Fitting a nanobody to a helical face with acidic edges

How does a binder grip a surface that offers little to hold? This site was a mostly helical face on a carrier domain-containing protein from Bacillus. Alanines and serines lay along its middle, with larger hydrophobic side chains and several carboxylates around them, so a nanobody had to cover nonpolar surface while accommodating the charges next door.

The target sequence was: MSTLKTVKENLIQSVIASVLAVISEKGLKPVEELKIDGSPVEYAGDVGMFISALIELHDIFELNFEIDLNEVGTKFLTIESLVEYFMIRIVDEKI

The starting nanobody was: DVQLVESGGGLVQPGGSLRLSCAASESISNIKLIAWYRQGPGEQRELVAVIYRSGSKTYADSVKGRFTISRDNAKNMVYLLMSNLRPEDTAVYYCNRNVLAPWGQGTQVTVSS

Modelled complex:
């Protein structure tokens, strides 16, 4: 019954792992300190480091970078919203 | 490109232990994370454990306290030490650097009396 739900949940956990790895390294914060409802811009240190993280994540997931750089600082308020963005892109373009 | 090859699977009795190996074709010090996944009969592949380049580790709830992920950068190896194995741990185990990278052949773990 919930095969699609199970596939999405497994994919989400893998995407979370990749997002946390990149953000953790840009901001020099241990993965354990990153919360799903926390700000990825703050965790990365600043908007510039966060843009670098976004570019790297698009490369990891083999996606074209299509985000308006003028909106980056306010587009992703939480790690969760960043994960949701990549989940949508991956499902739409890779699966 | 980096290839990851799984080994060390086998048949083991419930309560037993087994160590899986993930051998990398290139230096793992450049890989931000390596994770173990498993796929049981008729099931979807699920994430089991993650080790980050920093040394941080995370585990699925179903294996916490029983499985330990580790890495040896000098040998380009990642390990999954599985203890107190149960029949429900029966699966093909895979290591990968992200969910979109090509999957290896995996290594079969069978827990049966």
């Amino acid at each position: 019954m919930s095969t699609l739900k199970t596939v999405k949940e497994n994919l989400i956990q893998s995407v979370i792992a990749s997002v946390l790895a990149v953000i953790s390294e840009k901001g020099l914060k241990p993965v354990e300190e990153l919360k799903i409802d926390g700000s990825p811009v703050e965790y990365a240190g600043d908007v510039g480091m966060f843009i670098s993280a976004l570019i790297e994540l698009h490369d990891i997931f083999e996606l074209n970078f299509e985000i308006d750089l003028n909106e980056v600082g306010t587009k992703f308020l939480t790690i969760e919203s960043l994960v949701e963005y990549f989940m949508i892109r991956i499902v739409d373009e890779k699966i | 490109d980096v290839q990851l090859v799984e080994s060390g699977g086998g048949l083991v009795q419930p309560g037993g232990s087994l160590r899986l190996s993930c051998a990398a074709s290139e230096s793992i010090s450049n890989i931000k994370l390596i994770a173990w996944y498993r796929q049981g009969p008729g099931e979807q592949r699920e994430l089991v454990a993650v080790i980050y380049r920093s040394g941080s580790k995370t585990y699925a709830d179903s294996v916490k306290g029983r499985f330990t992920i580790s890495r040896d950068n000098a040998k380009n190896m990642v390990y999954l030490l599985m203890s107190n194995l149960r029949p429900e741990d029966t699966a093909v185990y895979y290591c990968n650097r992200n969910v979109l990278a090509p999957w290896g052949q995996g290594t079969q773990v069978t827990v049966s009396s």

All structures and all effects of sequence changes here were inferred by computation, not measured. Residues are numbered sequentially along each chain, without an antibody numbering scheme. Every substitution was in the nanobody, and each mutant was built on and compared with the best design so far, the reference.

At the start, the nanobody's CDR1 residue K32 paired with target E25 and E56, its CDR2 lay over target A17 and A21, and its CDR3 reached target L11, S14 and F61. Framework residues met the beginning of the target's first helix.

In the L33I/Y52K mutant, the interaction with the target was predicted to be greatly weakened. L33 in CDR1 had rested on target A17, and Y52 in CDR2 had covered A17, A21 and V31. The mutant could not be placed reliably. A charged lysine plausibly suited that nonpolar patch poorly, but the branched isoleucine may have contributed too.

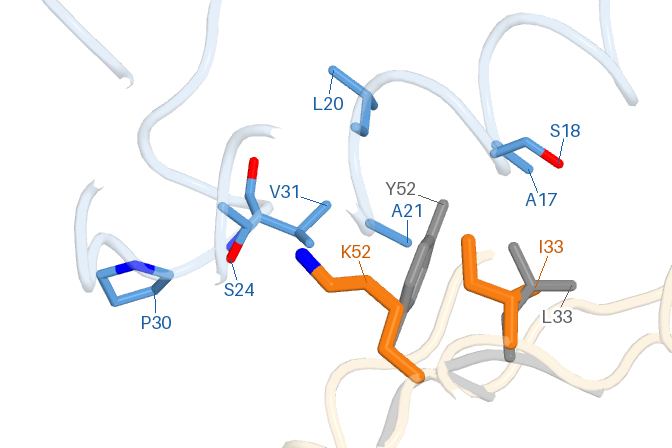
Y52K and L33I are laid onto the earlier pose near target A17, A21 and V31, with old side chains gray, new ones orange and target residues blue. These views use one predicted model apiece and draw its polar contacts as dashes; the text goes by what most predictions agree on, which may be fewer bonds.

Looking at Y52T/T58Y/V99E, the predicted verdict on binding was strongly unfavorable. The nanobody sat differently, and T52 kept none of the tyrosine's contacts. Y58 in CDR2 reached target A17 and L20, where threonine had made no consistent contact, while CDR3 position 99 moved from target L11 and S14 to N10 and L11. With the whole pose changed, no single substitution could be blamed.

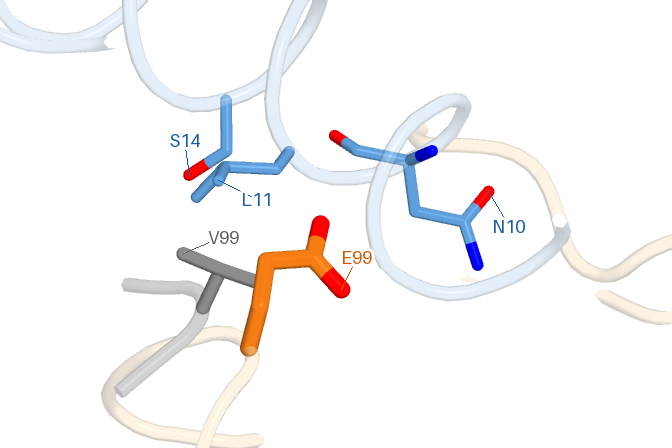
V99E is shown with target N10, L11 and S14.

Taken as a whole, Y52T/S56V/L100I was expected to bind more tightly, and it became the reference. The pose shifted. T52 lay against target A21 and hydrogen-bonded to E25, while V56 traded serine's hydrogen bond to target E32 for packing on A21 and E25. In CDR3, I100 kept leucine's contact with target F61 and added I90 and K94. Nanobody K32 left target V22 and E25 for I60 and a salt bridge with D59. Better nonpolar coverage by both loops probably helped, though the credit belonged to the set.

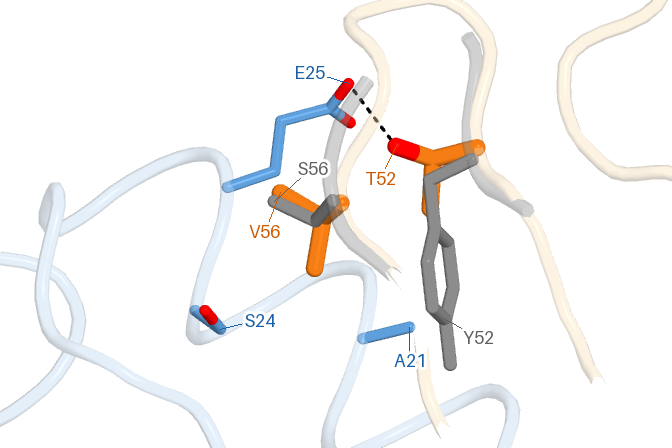
Y52T and S56V are shown by target A21, S24 and E25, with the old binder laid onto the new pose.

The T52N mutant was computed to be severely destabilizing for binding. Threonine's contacts with target A21 and E25 gave way to an uncertain pose. Asparagine can also donate a hydrogen bond, but it is longer and has no methyl group, which suggested that shape mattered here as well as polarity.

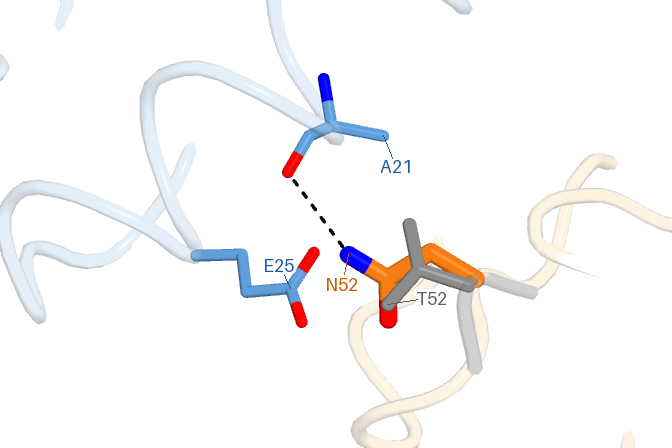
T52N is shown with target A21 and E25.

In T52S/K57R, the modelled interaction was much weaker. Serine lost threonine's hold on target A21 and only grazed E25. In the same loop, K57 had brushed target V31, and arginine found no lasting partner. Nanobody K32 also lost its packing on D59, and S54 its backbone hydrogen bond to E25. The missing methyl may have loosened the loop, although the arginine's effect was not separated.

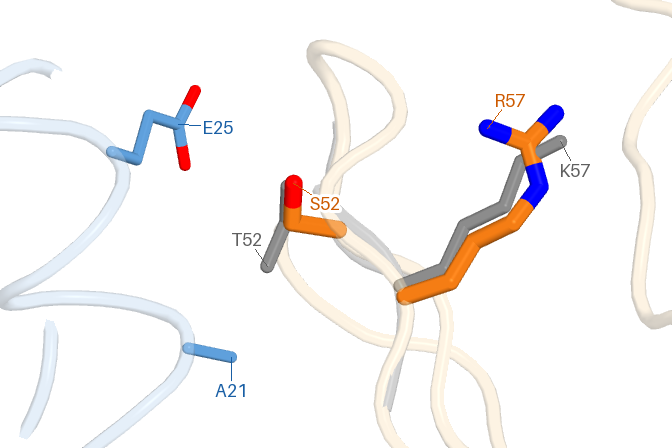
T52S and K57R are shown with target A21 and E25.

For R53G/V56L, the computed verdict was heavily unfavorable. R53 in CDR2 had formed a salt bridge with target E56, and V56 had sat against A21 and E25. No dependable pose remained. Glycine removes the charge and frees the backbone, while leucine reaches farther than valine, and either could have unsettled the loop.

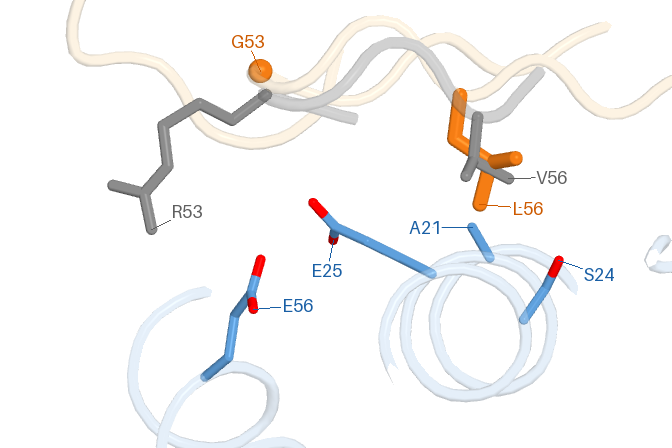
V56L and R53G are shown with target A21, S24, E25 and E56.

The V50W/V99R mutant was predicted to bind far less tightly than the reference. V50 in CDR2 had only skimmed target A17 and A21, and V99 had rested on L11 and S14. With two much larger side chains, the complex could not be modelled with confidence. Crowding was one possible cause.

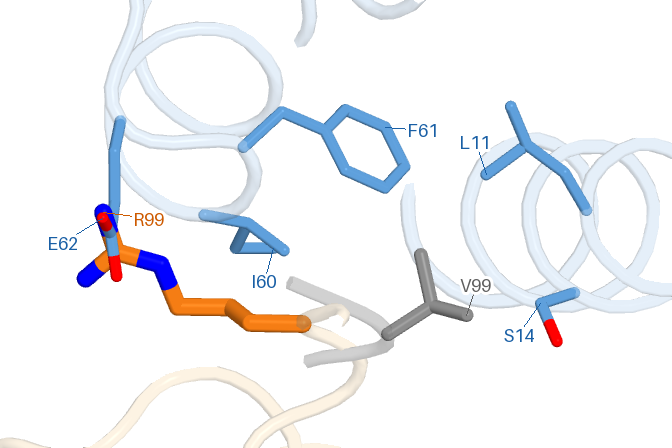
V99R is laid onto the earlier pose among target L11, S14, I60, F61 and E62.

Next came T52S/V56F/R97T, predicted to destabilize binding sharply. It altered both CDR2 residues facing target A21 and E25 and removed the arginine in CDR3 that paired with target E62. Again no clear pose emerged, so these effects could not be disentangled.

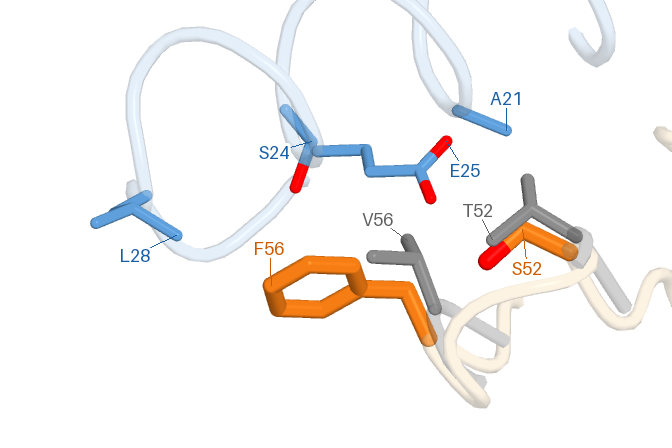
V56F and T52S are shown with target A21, S24, E25 and L28.

With V56I/K57T/T58F, the predicted interaction was greatly weakened. Yet I56 kept valine's contacts with target A21 and E25, T57 brushed V31 as lysine had, and F58 added A17 and L20 to threonine's contact with V31. The contacts did not explain the loss.

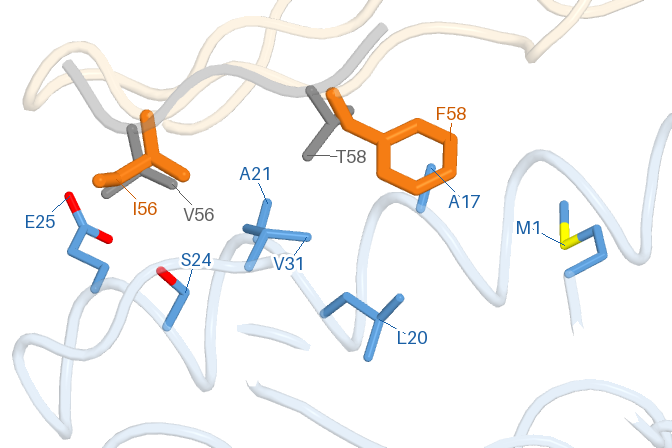
V56I and T58F are shown with target A17, L20, A21, E25 and V31.

Looking at T58Y/I100F, the predicted verdict was favorable, and both substitutions were carried forward. Y58 exchanged target V31 for A17 and L20, while F100 met the same F61, I90 and K94 as isoleucine. Nanobody T52 gained packing on E25, though V99 drew back from L11 and S14. A flat ring can cover a small alanine or nestle against another aromatic ring, so either substitution may have supplied the gain.

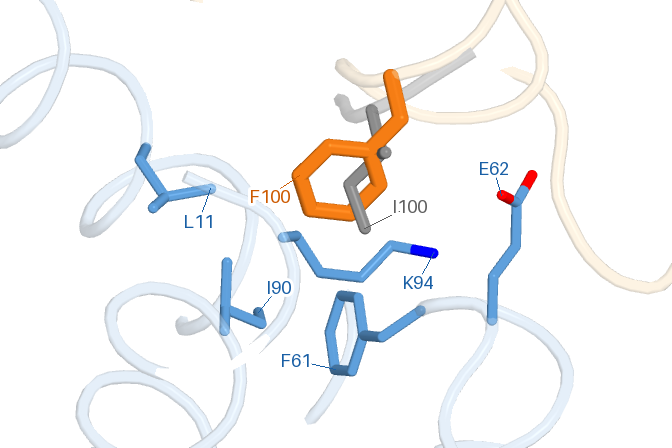
I100F is shown with target L11, F61, E62, I90 and K94.

The Y58P/N98G mutant was expected to bind much less tightly. Y58 had covered target A17 and L20, and N98 in CDR3 had hydrogen-bonded to E62 and the backbone of I60. The mutant had no trustworthy pose. Besides removing those side chains, proline constrains a backbone and glycine loosens it, so the loops themselves may have suffered.

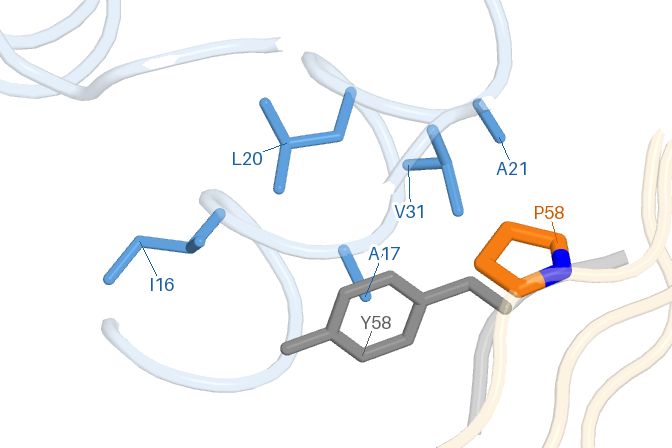
Y58P is shown with target I16, A17, L20, A21 and V31.

N98V alone was computed to be roughly neutral for binding, and the reference stayed. Valine gave up the hydrogen bonds to target I60 and E62 but lay against F61, and nanobody F100 gained contact with E62. New packing apparently offset the lost polar contacts.

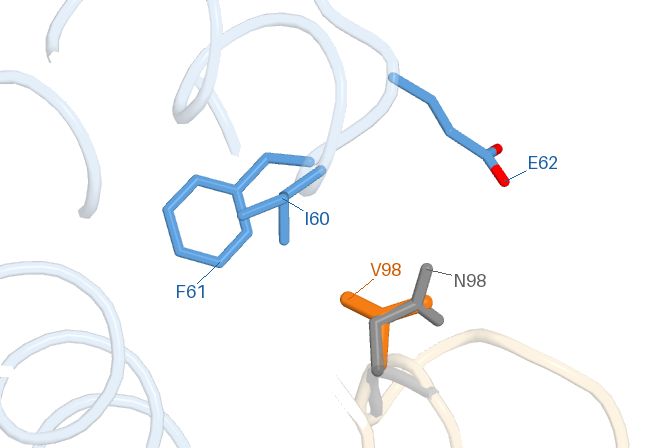
N98V is shown with target I60, F61 and E62.

In the V99E mutant, the predicted interaction was strengthened, making it the new reference. Valine had by now been in only faint contact with target L11 and S14. Glutamate packed against both and hydrogen-bonded to S14, while framework Q44 gained contact with target V7, and L47 with S14. Its length presumably let its methylenes meet the leucine as its carboxylate reached the hydroxyl. The reference now contained all of Y52T/T58Y/V99E, which had fared so poorly on the starting design, so their value seemed to depend on positions 56 and 100 and the accompanying pose.

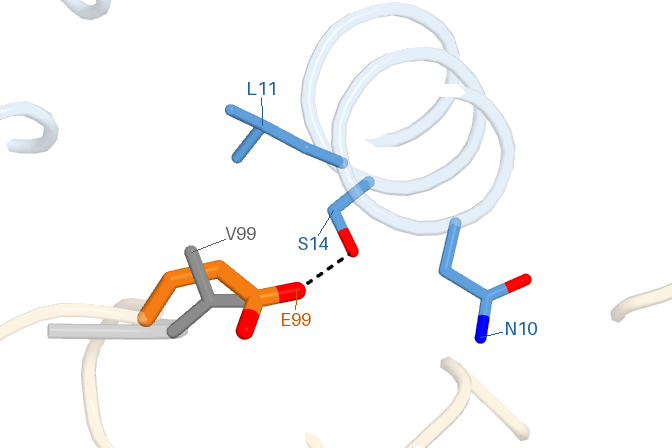
V99E is shown with target N10, L11 and S14.

For S54R/R97N, the modelled verdict on binding was strongly unfavorable. In CDR2, R54 kept the packing and backbone hydrogen bond to target E25 but lost serine's side-chain hydrogen bond, and formed no salt bridge in return. N97 lost the pairing with target E62. Nanobody K32, L47 and T52 also shed packing contacts, suggesting a wider loosening.

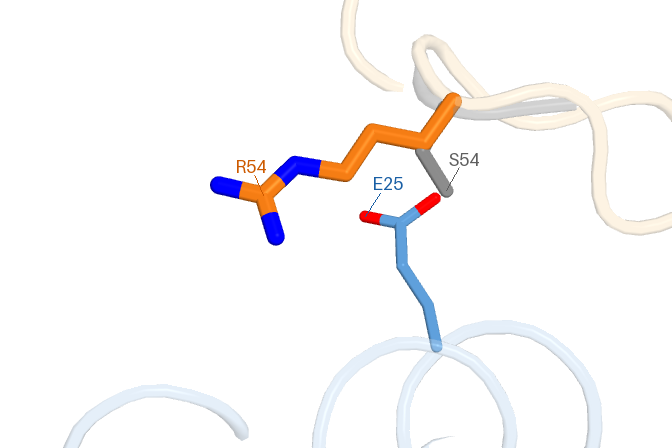
S54R is shown with target E25.

Taken together, K32R/T52I/R53D was predicted to bind less tightly. R32 exchanged lysine's salt bridge to target D59 for bridges to E25 and E56, but came close to positively charged K26. I52 kept the packing on A21 and E25 without threonine's hydrogen bond. D53 put a negative charge near E25, which arginine had only grazed, and nanobody S54 lost its backbone bond to that glutamate. Repulsion and lost hydrogen bonds probably outweighed the new ion pairs.

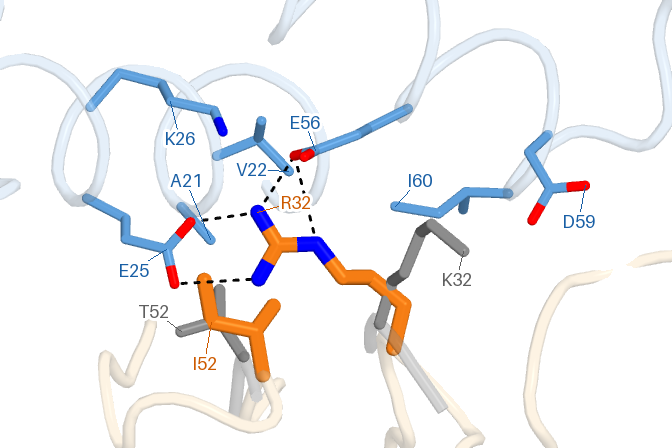
K32R and T52I are shown with target A21, E25, K26, E56, D59 and I60.

The single substitution R97V was computed to be destabilizing for binding. The salt bridge to target E62 disappeared, and valine merely brushed I60. This pointed directly to a useful role for the arginine.

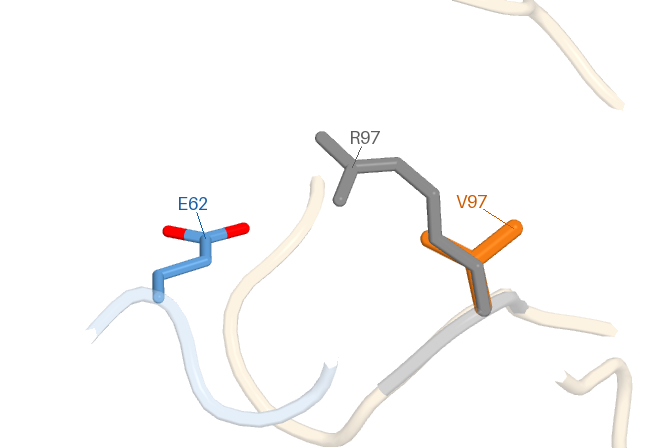
R97V is shown with target E62.

In R97K, the predicted interaction was essentially preserved, and arginine was retained. Lysine made only glancing contact with target I60 and E62. Set beside valine, it suggested that a long, positive side chain near E62 mattered more than an exact salt bridge.

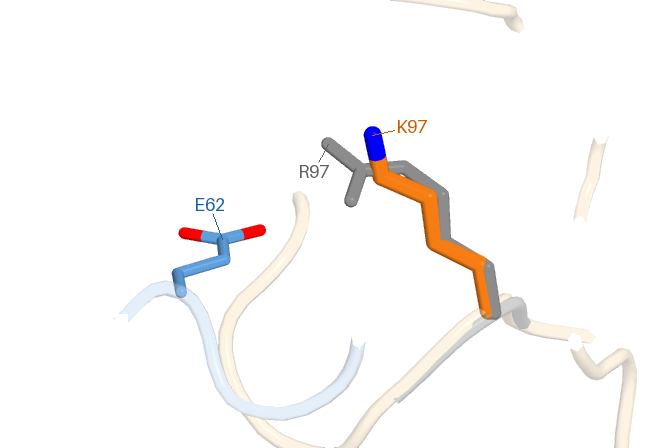
R97K is shown with target E62.

Looking at K57M/Y58W/N98T, the predicted verdict was strongly unfavorable. M57 skimmed target V31 as lysine had. W58 kept A17 but traded L20 for Q13, and T98 packed on I60 in place of asparagine's hydrogen bonds. Nanobody E99 lost its packing on L11. Since valine had been tolerated at 98, suspicion fell on the larger ring or the loss of K57, though neither was isolated.

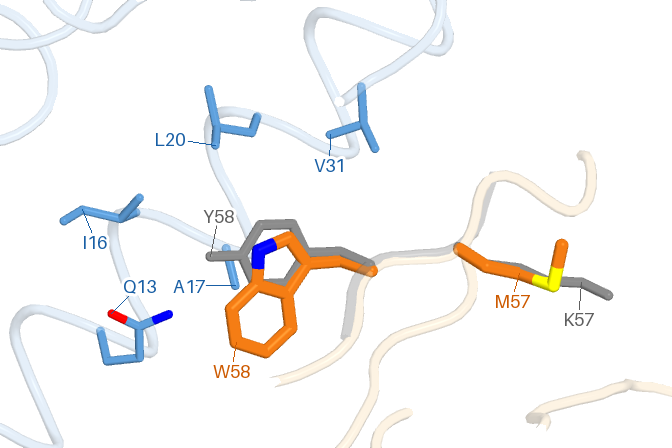
Y58W and K57M are shown with target Q13, I16, A17, L20 and V31.

The best design was therefore Y52T/S56V/T58Y/V99E/L100F, with a confidently modelled interface and far better predicted binding than the start.

Its sequence was: DVQLVESGGGLVQPGGSLRLSCAASESISNIKLIAWYRQGPGEQRELVAVITRSGVKYYADSVKGRFTISRDNAKNMVYLLMSNLRPEDTAVYYCNRNEFAPWGQGTQVTVSS

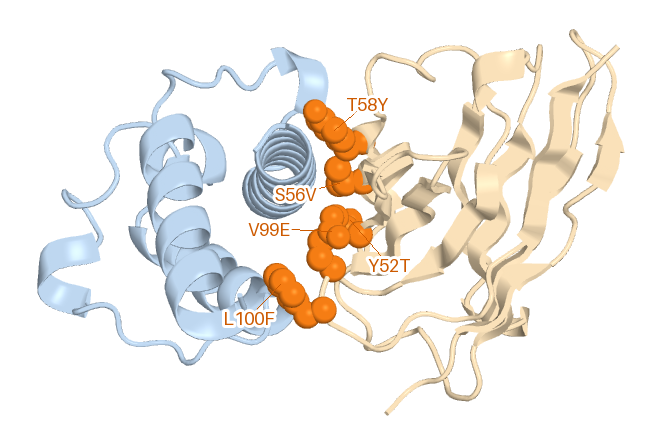
The final complex is shown with the target pale blue, the nanobody pale orange and the side chains that differ from the start as orange spheres.

What, then, did this target want? Around its A21 and E25, the predictions favored compact CDR2 side chains: threonine at 52, offering both a methyl and a hydroxyl, with serine at 54 and valine at 56. They favored tyrosine at 58 over target A17 and L20 and phenylalanine at 100 against F61, I90 and K94, a pair supported jointly. Single substitutions supported glutamate at 99 for target L11 and S14 and a positive residue at 97 near E62, while 98 accepted asparagine or valine. Nanobody K32 paired with target D59, and framework Q44, R45 and L47 held the first helix.

The predictions argued against asparagine at 52 and against removing the charge at 97. Less certainly, because these came in combinations, they disfavored enlarging 50 or 56, replacing K57, putting proline or glycine into the contact loops, and placing like charges near target E25 or K26. They also favored judging each side chain in its setting, since the same substitutions appeared in both a poor mutant and the best design.